Client: The target is dynein axonemal light chain 1: MAKATTIKEALARWEEKTSQKPSEAREIKLYAQIPPIEKMDASLSTLSNCEKLSLSTNCIEKIANLNGLKNLRILSLGRNNIKNLNGLEAVGDTLEELWISYNFIEKLKGIHVMKKLKILYMSNNLVKDWAEFVKLAELPCLEDLVFVGNPLEEKHSAEGNWVEEATKRVPKLKKLDGTPVIKEDEEEDN

The starting design is this minibinder: MSAIEELIESFFKYIENKPVPNEDDVLHLFFEFIEENGIKLSDDELQDAVDEVVERWEEERKR

Predicted starting complex, target first:
């Protein structure tokens, strides 16, 4: 049975490959470790200069140990085993982009802590209720959403009303699923 | 062309008409591709292929 790669081990491999010290780096890519990372452990807290962290394509279940990443703007957690957003509060004041597609998220409890989030990519999760979706309206800066592949989107796309119903509920969106959102008050005056 | 290079070329041909908005999508499609085609790679070969897929995909996004 192969044991999981630890964050410490992944960072050591990354340092050897890039010749950069993790504590000084602004961008750190730890995607697709072999064997996969299973835990976001305390080694992450040393990444105080990191502005972009990718942990994509691992086997992470719980978001944790982000409290030392005081400059983090972009976090990739796509293709993991994440079921909820607990743990993101540590970066809620700084994070501008969250890439968390291909997980098992059903509920958006806690999303309101993301004060600067402009871009949310969360395709292929398990959100099925408008009651959860409307929580995205609480995000003061959200402009760009990718939501395709959630049960809610699939149902309403089959009914032909996904874009209309989504943009009604989150009216500040400028982009949805890769397509600009056209709004009535953006027309020229005659 | 090496076997890894042939795999990478086949993969990019497979996705040429698919939406690939970001890193998570390219990785999703790559792992799906190798599983569906029964491709077996050593750990080192898999790591090399993943790195090349991401690097090439990032380069193509710039141009």
């Amino acid at each position: 049975m192969a044991k999981a790669t630890t964050i410490k081990e992944a960072l050591a491999r990354w340092e050897e490959k890039t010749s950069q010290k993790p504590s000084e780096a602004r961008e750190i890519k730890l995607y697709a470790q072999i064997p996969p990372i299973e835990k976001m452990d305390a080694s992450l807290s040393t990444l105080s200069n990191c502005e972009k962290l990718s942990l994509s394509t691992n086997c992470i279940e719980k978001i944790a140990n982000l409290n030392g990443l005081k400059n983090l703007r972009i976090l990739s957690l796509g293709r993991n085993n994440i079921k909820n957003l607990n743990g993101l509060e540590a970066v809620g004041d700084t994070l501008e982009e969250l890439w968390i597609s291909y997980n098992f998220i059903e509920k958006l409890k806690g999303i309101h802590v993301m004060k600067k989030l402009k871009i949310l990519y969360m395709s292929n999760n398990l959100v099925k209720d408008w009651a959860e979706f409307v929580k995205l309206a609480e995000l003061p800066c959200l402009e760009d959403l990718v939501f395709v592949g959630n049960p809610l989107e699939e149902k309403h796309s089959a009914e032909g009303n996904w874009v209309e119903e989504a943009t009604k509920r989150v009216p500040k969106l400028k982009k949805l699923d890769g397509t600009p959102v056209i709004k009535e008050d953006e027309e020229e005056d005659n | 062309m090496s076997a890894i290079e042939e795999l990478i070329e086949s993969f990019f041909k497979y996705i040429e008409n698919k939406p690939v908005p970001n890193e998570d999508d390219v990785l999703h499609l790559f792992f799906e591709f190798i599983e569906e085609n029964g491709i077996k790679l050593s750990d080192d070969e898999l790591q090399d292929a993943v790195d090349e897929v991401v690097e090439r995909w990032e380069e193509e996004r710039k141009r």

How does it sit?

Consultant: Its second helix lies across the target's strands and loops, near Ser56, Arg79 and Tyr102. Its third covers the target's Tyr31 and Ile34 and forms salt bridges with Lys17 and Lys29. Every structure and outcome here is computed, plausible but unverified by measurement. We compare each mutant with the best design so far, the template.

Client: Binder Phe31, in helix 2, rests on target Thr57 and Arg79. Would you expect Phe31Tyr to loosen the hold?

Consultant: No, it is predicted to tighten it, and this becomes the template. Tyrosine keeps the same packing. Its hydroxyl may suit these polar neighbours, though no new contact explains the gain.

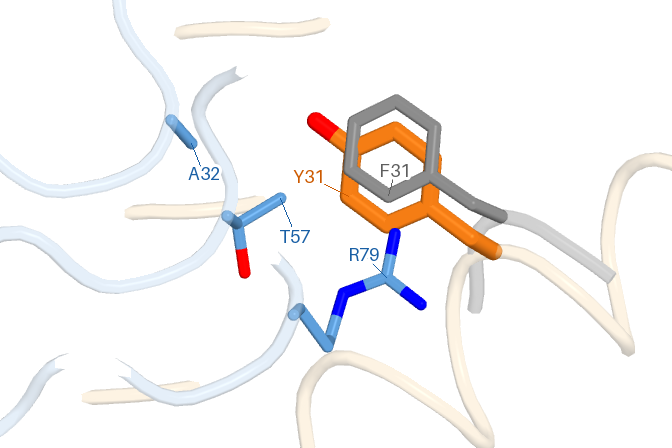
Phe31Tyr beside target Thr57 and Arg79, with the old side chain gray, the new one orange and target residues blue. Here and below, any dashes link polar atoms that lie close in one sampled model; the text follows the consensus of the predictions, so the two can differ.

Client: Binder Leu27, in helix 2, packs against the target's Tyr31. Glu58, in helix 3, pairs with target Lys29 but lies near the like-charged Glu27. How does Leu27Met with Glu58Leu look for binding?

Consultant: Unremarkable, with predicted binding about unchanged, so the template stays. Methionine keeps the packing, while Leu58 only grazes Lys29. Losing an attraction and a repulsion together may roughly cancel.

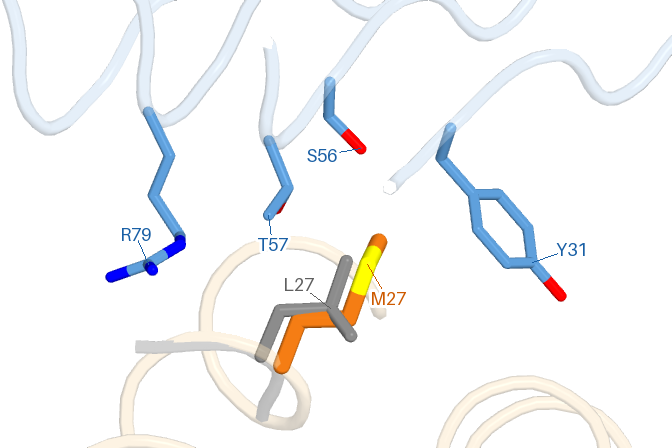
Leu27Met with target Tyr31, Ser56, Thr57 and Arg79.

Client: In helix 2, binder Glu23 touches target Tyr31 and Trp99 and hydrogen-bonds to Ser54. The binder's own Tyr31 lies on Thr57 and Arg79. Is binding lower or higher after Glu23Val with Tyr31Gln?

Consultant: Lower, as modelled. Val23 keeps only Trp99, and Gln31 trades ring packing for a hydrogen bond to Arg79. Binder Asp24 also loses its bond to target Ser76. Either substitution could be responsible.

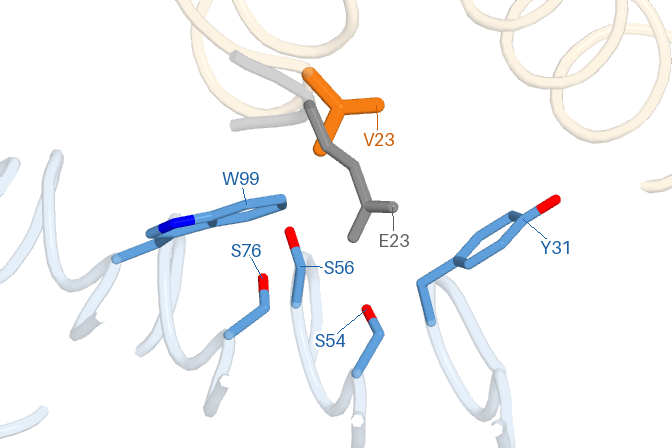
Glu23Val with target Tyr31, Ser54 and Trp99.

Client: Take that same Glu23, plus binder Phe33, a helix 2 residue with no steady target contact. Rate Glu23Asp with Phe33Tyr as positive, negative or null for affinity.

Consultant: Negative, the predictions suggest. Asp23 retains Trp99 but loses target Ser54 and Tyr31, while Tyr33 stays off the interface. Those lost contacts may matter, but the pair doesn't isolate them.

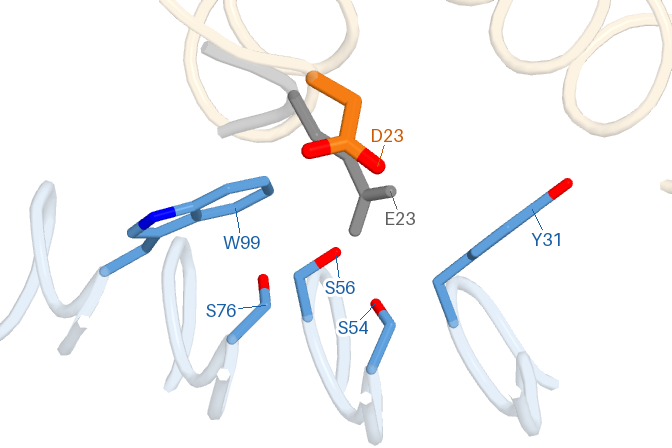
Glu23Asp with target Tyr31, Ser54 and Trp99.

Client: Binder Asp25, in helix 2, packs against target Tyr102 and hydrogen-bonds to it. Evaluate Asp25Ser: better binder, worse or equivalent?

Consultant: A much worse binder, by prediction. Serine makes no lasting target contact. Aspartate's length or charge presumably helps seat this part of the helix.

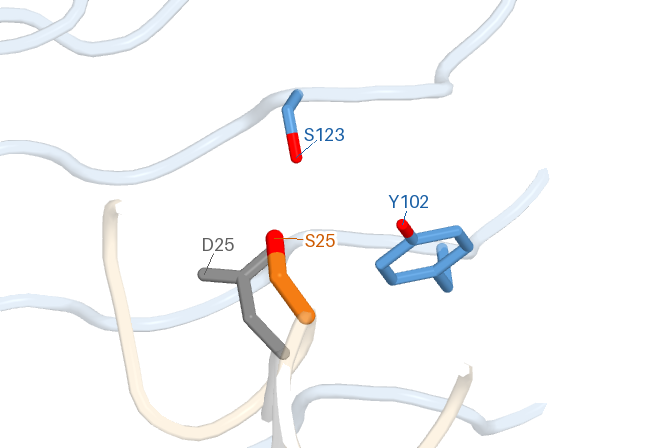
Asp25Ser with target Tyr102 and Ser123.

Client: Binder Leu27 and Val54, the latter in helix 3, both touch the target's Tyr31. What does Leu27Ile with Val54Phe do to binding?

Consultant: It greatly weakens predicted binding, and no reliable pose emerges. Branching near the backbone at 27, or a bulky ring at 54, may crowd that tyrosine.

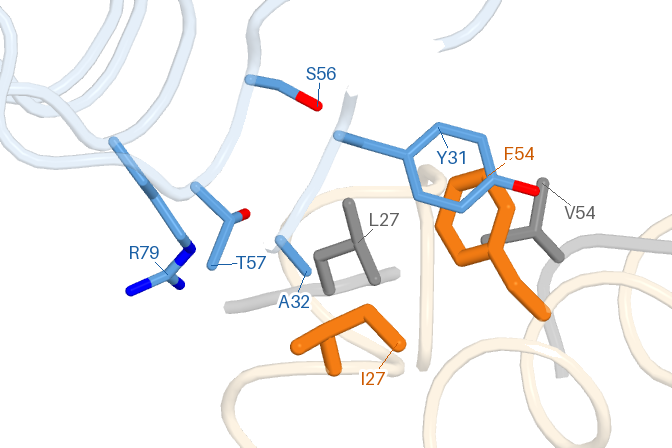
Leu27Ile and Val54Phe with target Tyr31, Ser56 and Thr57.

Client: Leu27 again rests on target Tyr31, while binder Gln47, in helix 3, rests on Ile34. Would you expect Leu27Gln with Gln47Thr to loosen the hold?

Consultant: No, the modelled hold is far tighter, making this the template. Gln27 keeps the packing and adds hydrogen bonds to target Ser56 and Thr57, whereas Thr47 hardly reaches Ile34. Binder Glu23 and Glu58 also gain salt bridges to Lys52. An amide meeting those hydroxyls is the likeliest explanation, though the substitutions come together.

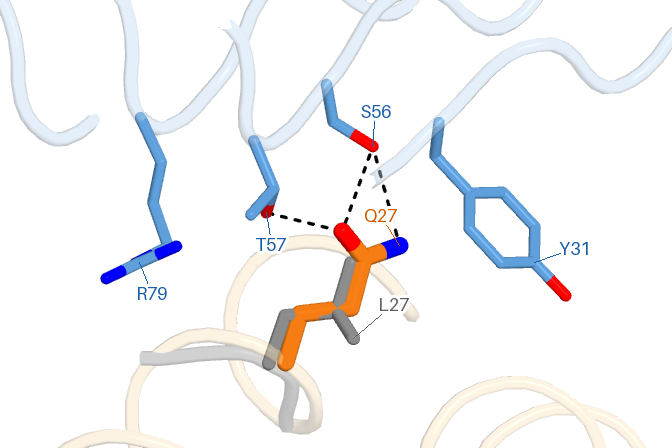
Leu27Gln with target Tyr31, Ser56 and Thr57.

Client: Gln27 now has those bonds, and binder Ile8, in helix 1, has no steady target contact. How does Ile8Val with Gln27Ile look?

Consultant: Poor; computed binding deteriorates sharply. Ile27 touches target Tyr31 and Thr57, but its side chain cannot hydrogen-bond. That supports the amide's importance, although Val8, still away from the target, might disturb the binder's fold.

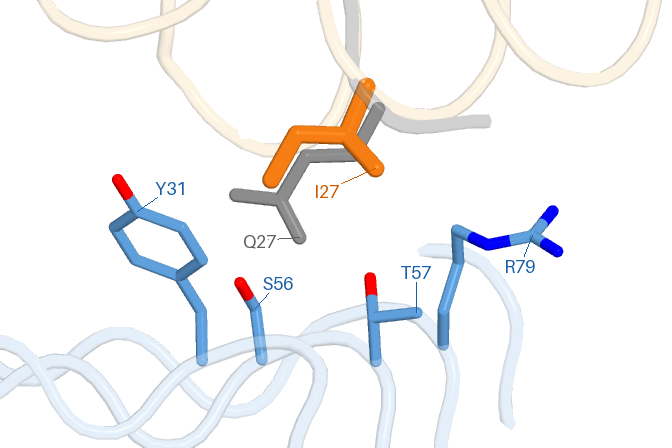
Gln27Ile with target Tyr31, Ser56 and Thr57.

Client: Binder Asp24, in helix 2, bonds to target Ser56, Ser76 and the Gly78 backbone, and packs against Gly78 and Trp99. Asp51, in helix 3, pairs with target Lys17 and bonds to target Tyr31. Is binding lower or higher after Asp24Ser with Asp51Ala?

Consultant: Much lower, in the prediction. Ser24 merely touches Gly78, and Ala51 brushes Tyr31. Binder Glu23 takes over bonding to both serines, apparently without making up the loss. Either carboxylate, or both, could be important.

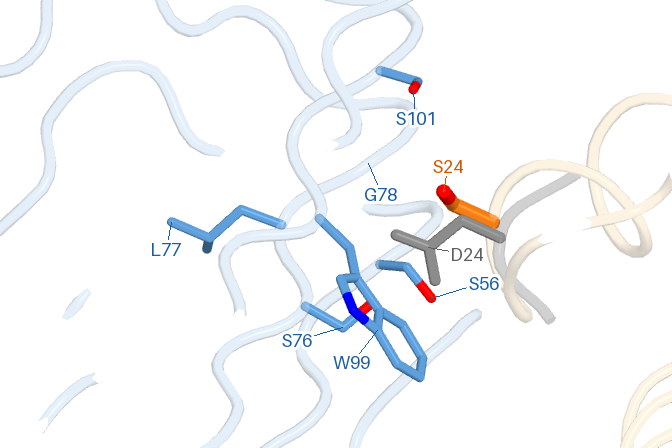
Asp24Ser with target Ser56, Ser76, Gly78 and Trp99.

Client: In this template Glu23 pairs with target Lys52 and leans on Trp99. How would you rate Glu23Asp alone for affinity?

Consultant: Strongly negative, most likely, with no dependable pose predicted. The charge is preserved, so this template seems sensitive to the shortening, but there are no contacts to show why.

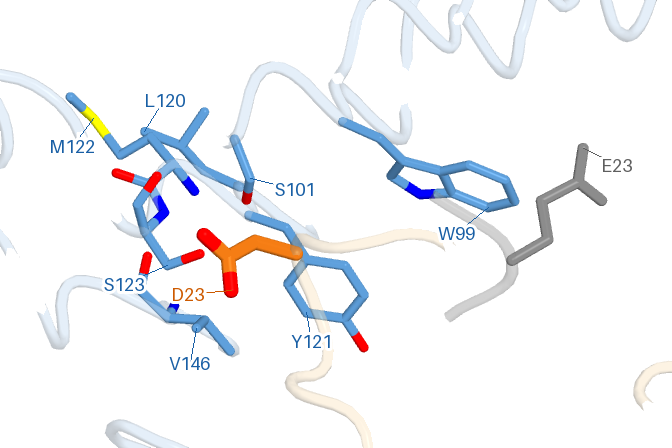
Glu23Asp overlaid on the template's pose, with target Trp99 and Tyr121.

Client: Take that Glu23 again, and binder Leu46, which meets target Ile34 from helix 3. Is Glu23Lys with Leu46His better, worse or equivalent?

Consultant: Far worse, as computed, with no convincing placement. Lysine would bring positive charge toward target Lys52, and histidine would put a polar ring against hydrophobic Ile34. Either might be costly.

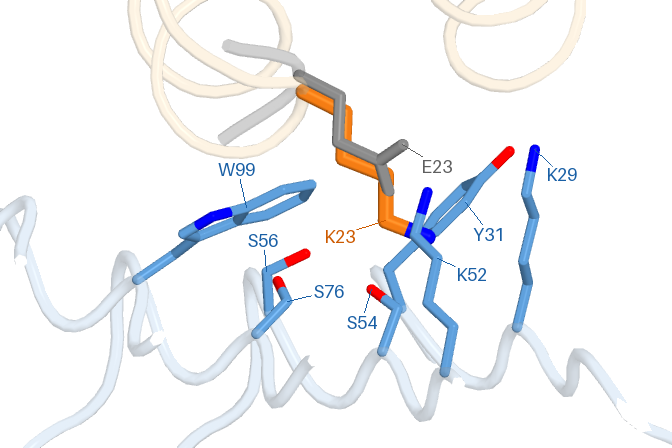
Glu23Lys overlaid on the template's pose, with target Lys29, Lys52 and Trp99.

Client: Binder Asn22, in the loop before helix 2, touches target Trp99 and Tyr121, and Val54 touches target Tyr31. What does Asn22Ala with Val54Ile do?

Consultant: It is predicted to weaken binding severely, leaving the pose uncertain. Alanine offers those rings less surface and may destabilize the start of the helix; isoleucine may overfill the space beside Tyr31.

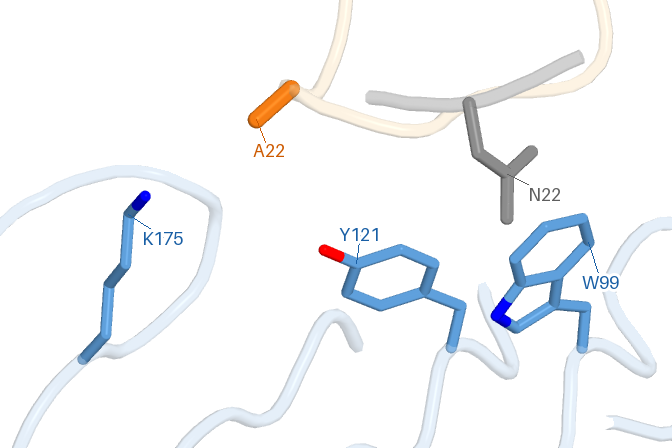
Asn22Ala overlaid on the template's pose, with target Trp99 and Tyr121.

Client: Binder His28, in helix 2, lies against target Arg79 and Tyr102. Would you expect His28Val to loosen the hold?

Consultant: Yes, the predicted hold loosens greatly. Valine keeps Tyr102 but loses Arg79, and binder Asp25 loses its bond to Tyr102. Histidine's flat ring probably spans these target residues better.

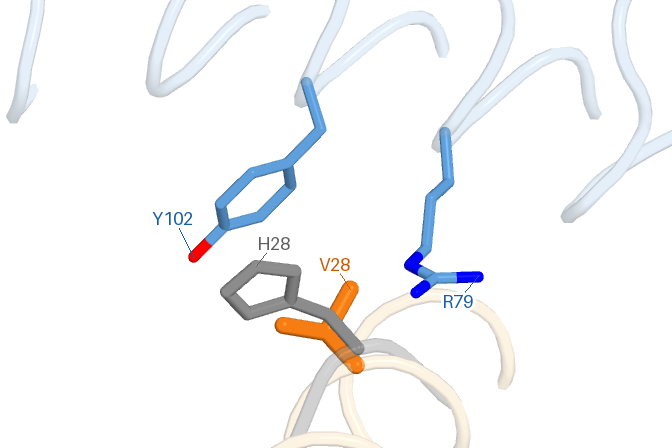
His28Val with target Arg79 and Tyr102.

Client: Back to binder Asn22, on target Trp99 and Tyr121, and Glu23, on Lys52 and Trp99. How does Asn22Leu with Glu23Asp look?

Consultant: Very poor in the model, with no trustworthy pose. Glu23Asp alone already does that to this template, so we learn little about leucine.

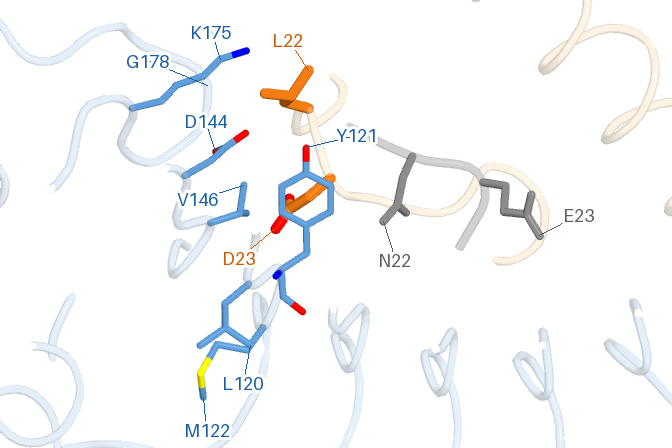
Asn22Leu and Glu23Asp overlaid on the template's pose, with target Tyr121 and Val146.

Client: Binder Pro21, in the same loop, touches target Tyr121, while Arg61, in helix 3, makes no steady target contact. Is binding lower or higher after Pro21Tyr with Arg61Gln?

Consultant: Higher, by prediction, and this becomes the template. Tyr21 covers target Tyr121, Val146, Asp177 and Gly178, and hydrogen-bonds to the Asp177 backbone. Gln61 stays clear, so the wider footprint is the probable cause. Binder Asp25 loses its bond to Tyr102, so that bond itself appears dispensable here.

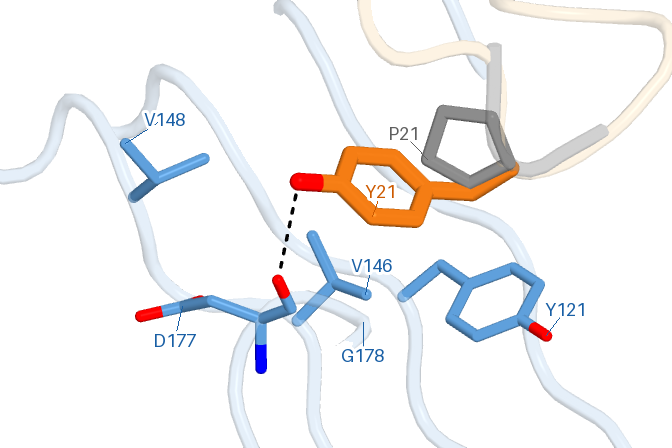
Pro21Tyr with target Tyr121, Val146, Asp177 and Gly178.

Client: Binder Leu46 packs against target Ile34, and Glu58 bridges Lys29 and Lys52 near target Glu27. Rate Leu46Ala with Glu58Asp for affinity.

Consultant: Heavily negative, the model suggests. Asp58 keeps its salt bridges, but Ala46 loses Ile34. Binder Asp24 and His28 also shed packing, despite new salt bridges elsewhere. I suspect the missing leucine, though it isn't isolated.

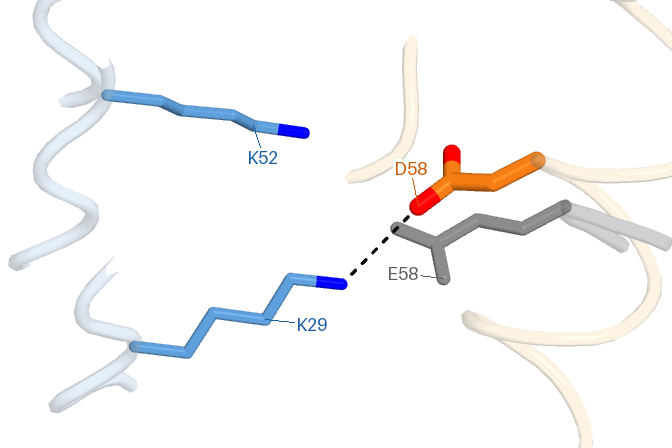
Glu58Asp with target Lys29 and Lys52.

Client: Binder Glu23 still meets target Lys52 and Trp99, and Phe33 has no steady contact. On this template, is Glu23Asp with Phe33Tyr better, worse or equivalent?

Consultant: About equivalent, as predicted, so the template stays. Asp23 keeps both partners, and Tyr33 remains off the interface. The same pair hurt earlier, so aspartate's cost seems to depend on context. Perhaps Tyr21 now steadies this region.

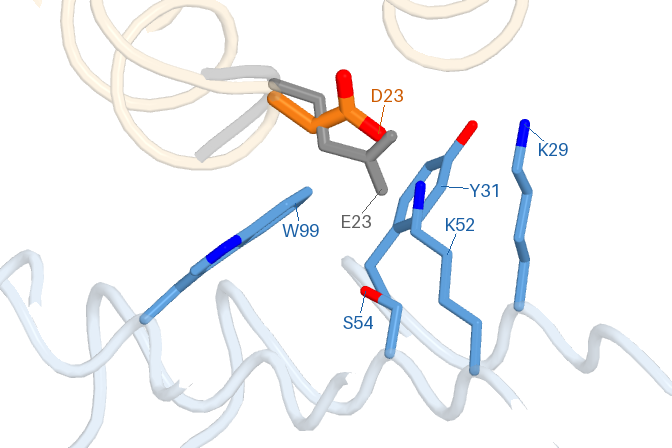
Glu23Asp with target Lys52 and Trp99.

Client: Which design is best overall?

Consultant: The one carrying Pro21Tyr, Leu27Gln, Phe31Tyr, Gln47Thr and Arg61Gln. It is predicted to bind far better than the start, with a confidently modelled interface.

Its sequence is: MSAIEELIESFFKYIENKPVYNEDDVQHLFYEFIEENGIKLSDDELTDAVDEVVERWEEEQKR

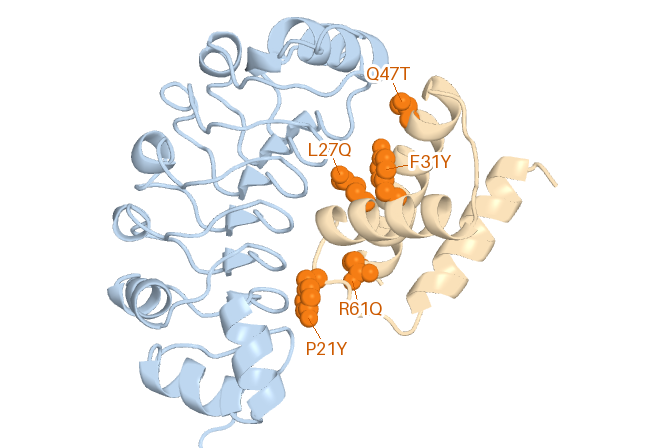
The whole final complex, with the target pale blue, the binder pale orange and side chains that differ from the start as orange spheres.

Client: What does this target want from a binder?

Consultant: The predictions favor polar side chains along helix 2: glutamine at 27 for target Ser56 and Thr57, aspartate at 24 for Ser56, Ser76 and Gly78, and an acid at 23 for Lys52, glutamate being safer. Aspartate at 25 is worth keeping, though its final role is unclear.

They favor rings around those: histidine at 28 against target Arg79 and Tyr102, tyrosine at 31 against Thr57 and Arg79, and tyrosine at 21 reaching from Tyr121 to Asp177, with Asn22 beside it. In helix 3, they support Leu46 on target Ile34, a compact Val54 on target Tyr31 and Asp51 facing Lys17, though that evidence comes from paired substitutions. The acid at 58 seems more negotiable.

They argue against serine at 25 and valine at 28 and, less directly, against isoleucine at 27, positive charge at 23, extra bulk at 54, or trimming the side chains at 22, 24, 46 and 51.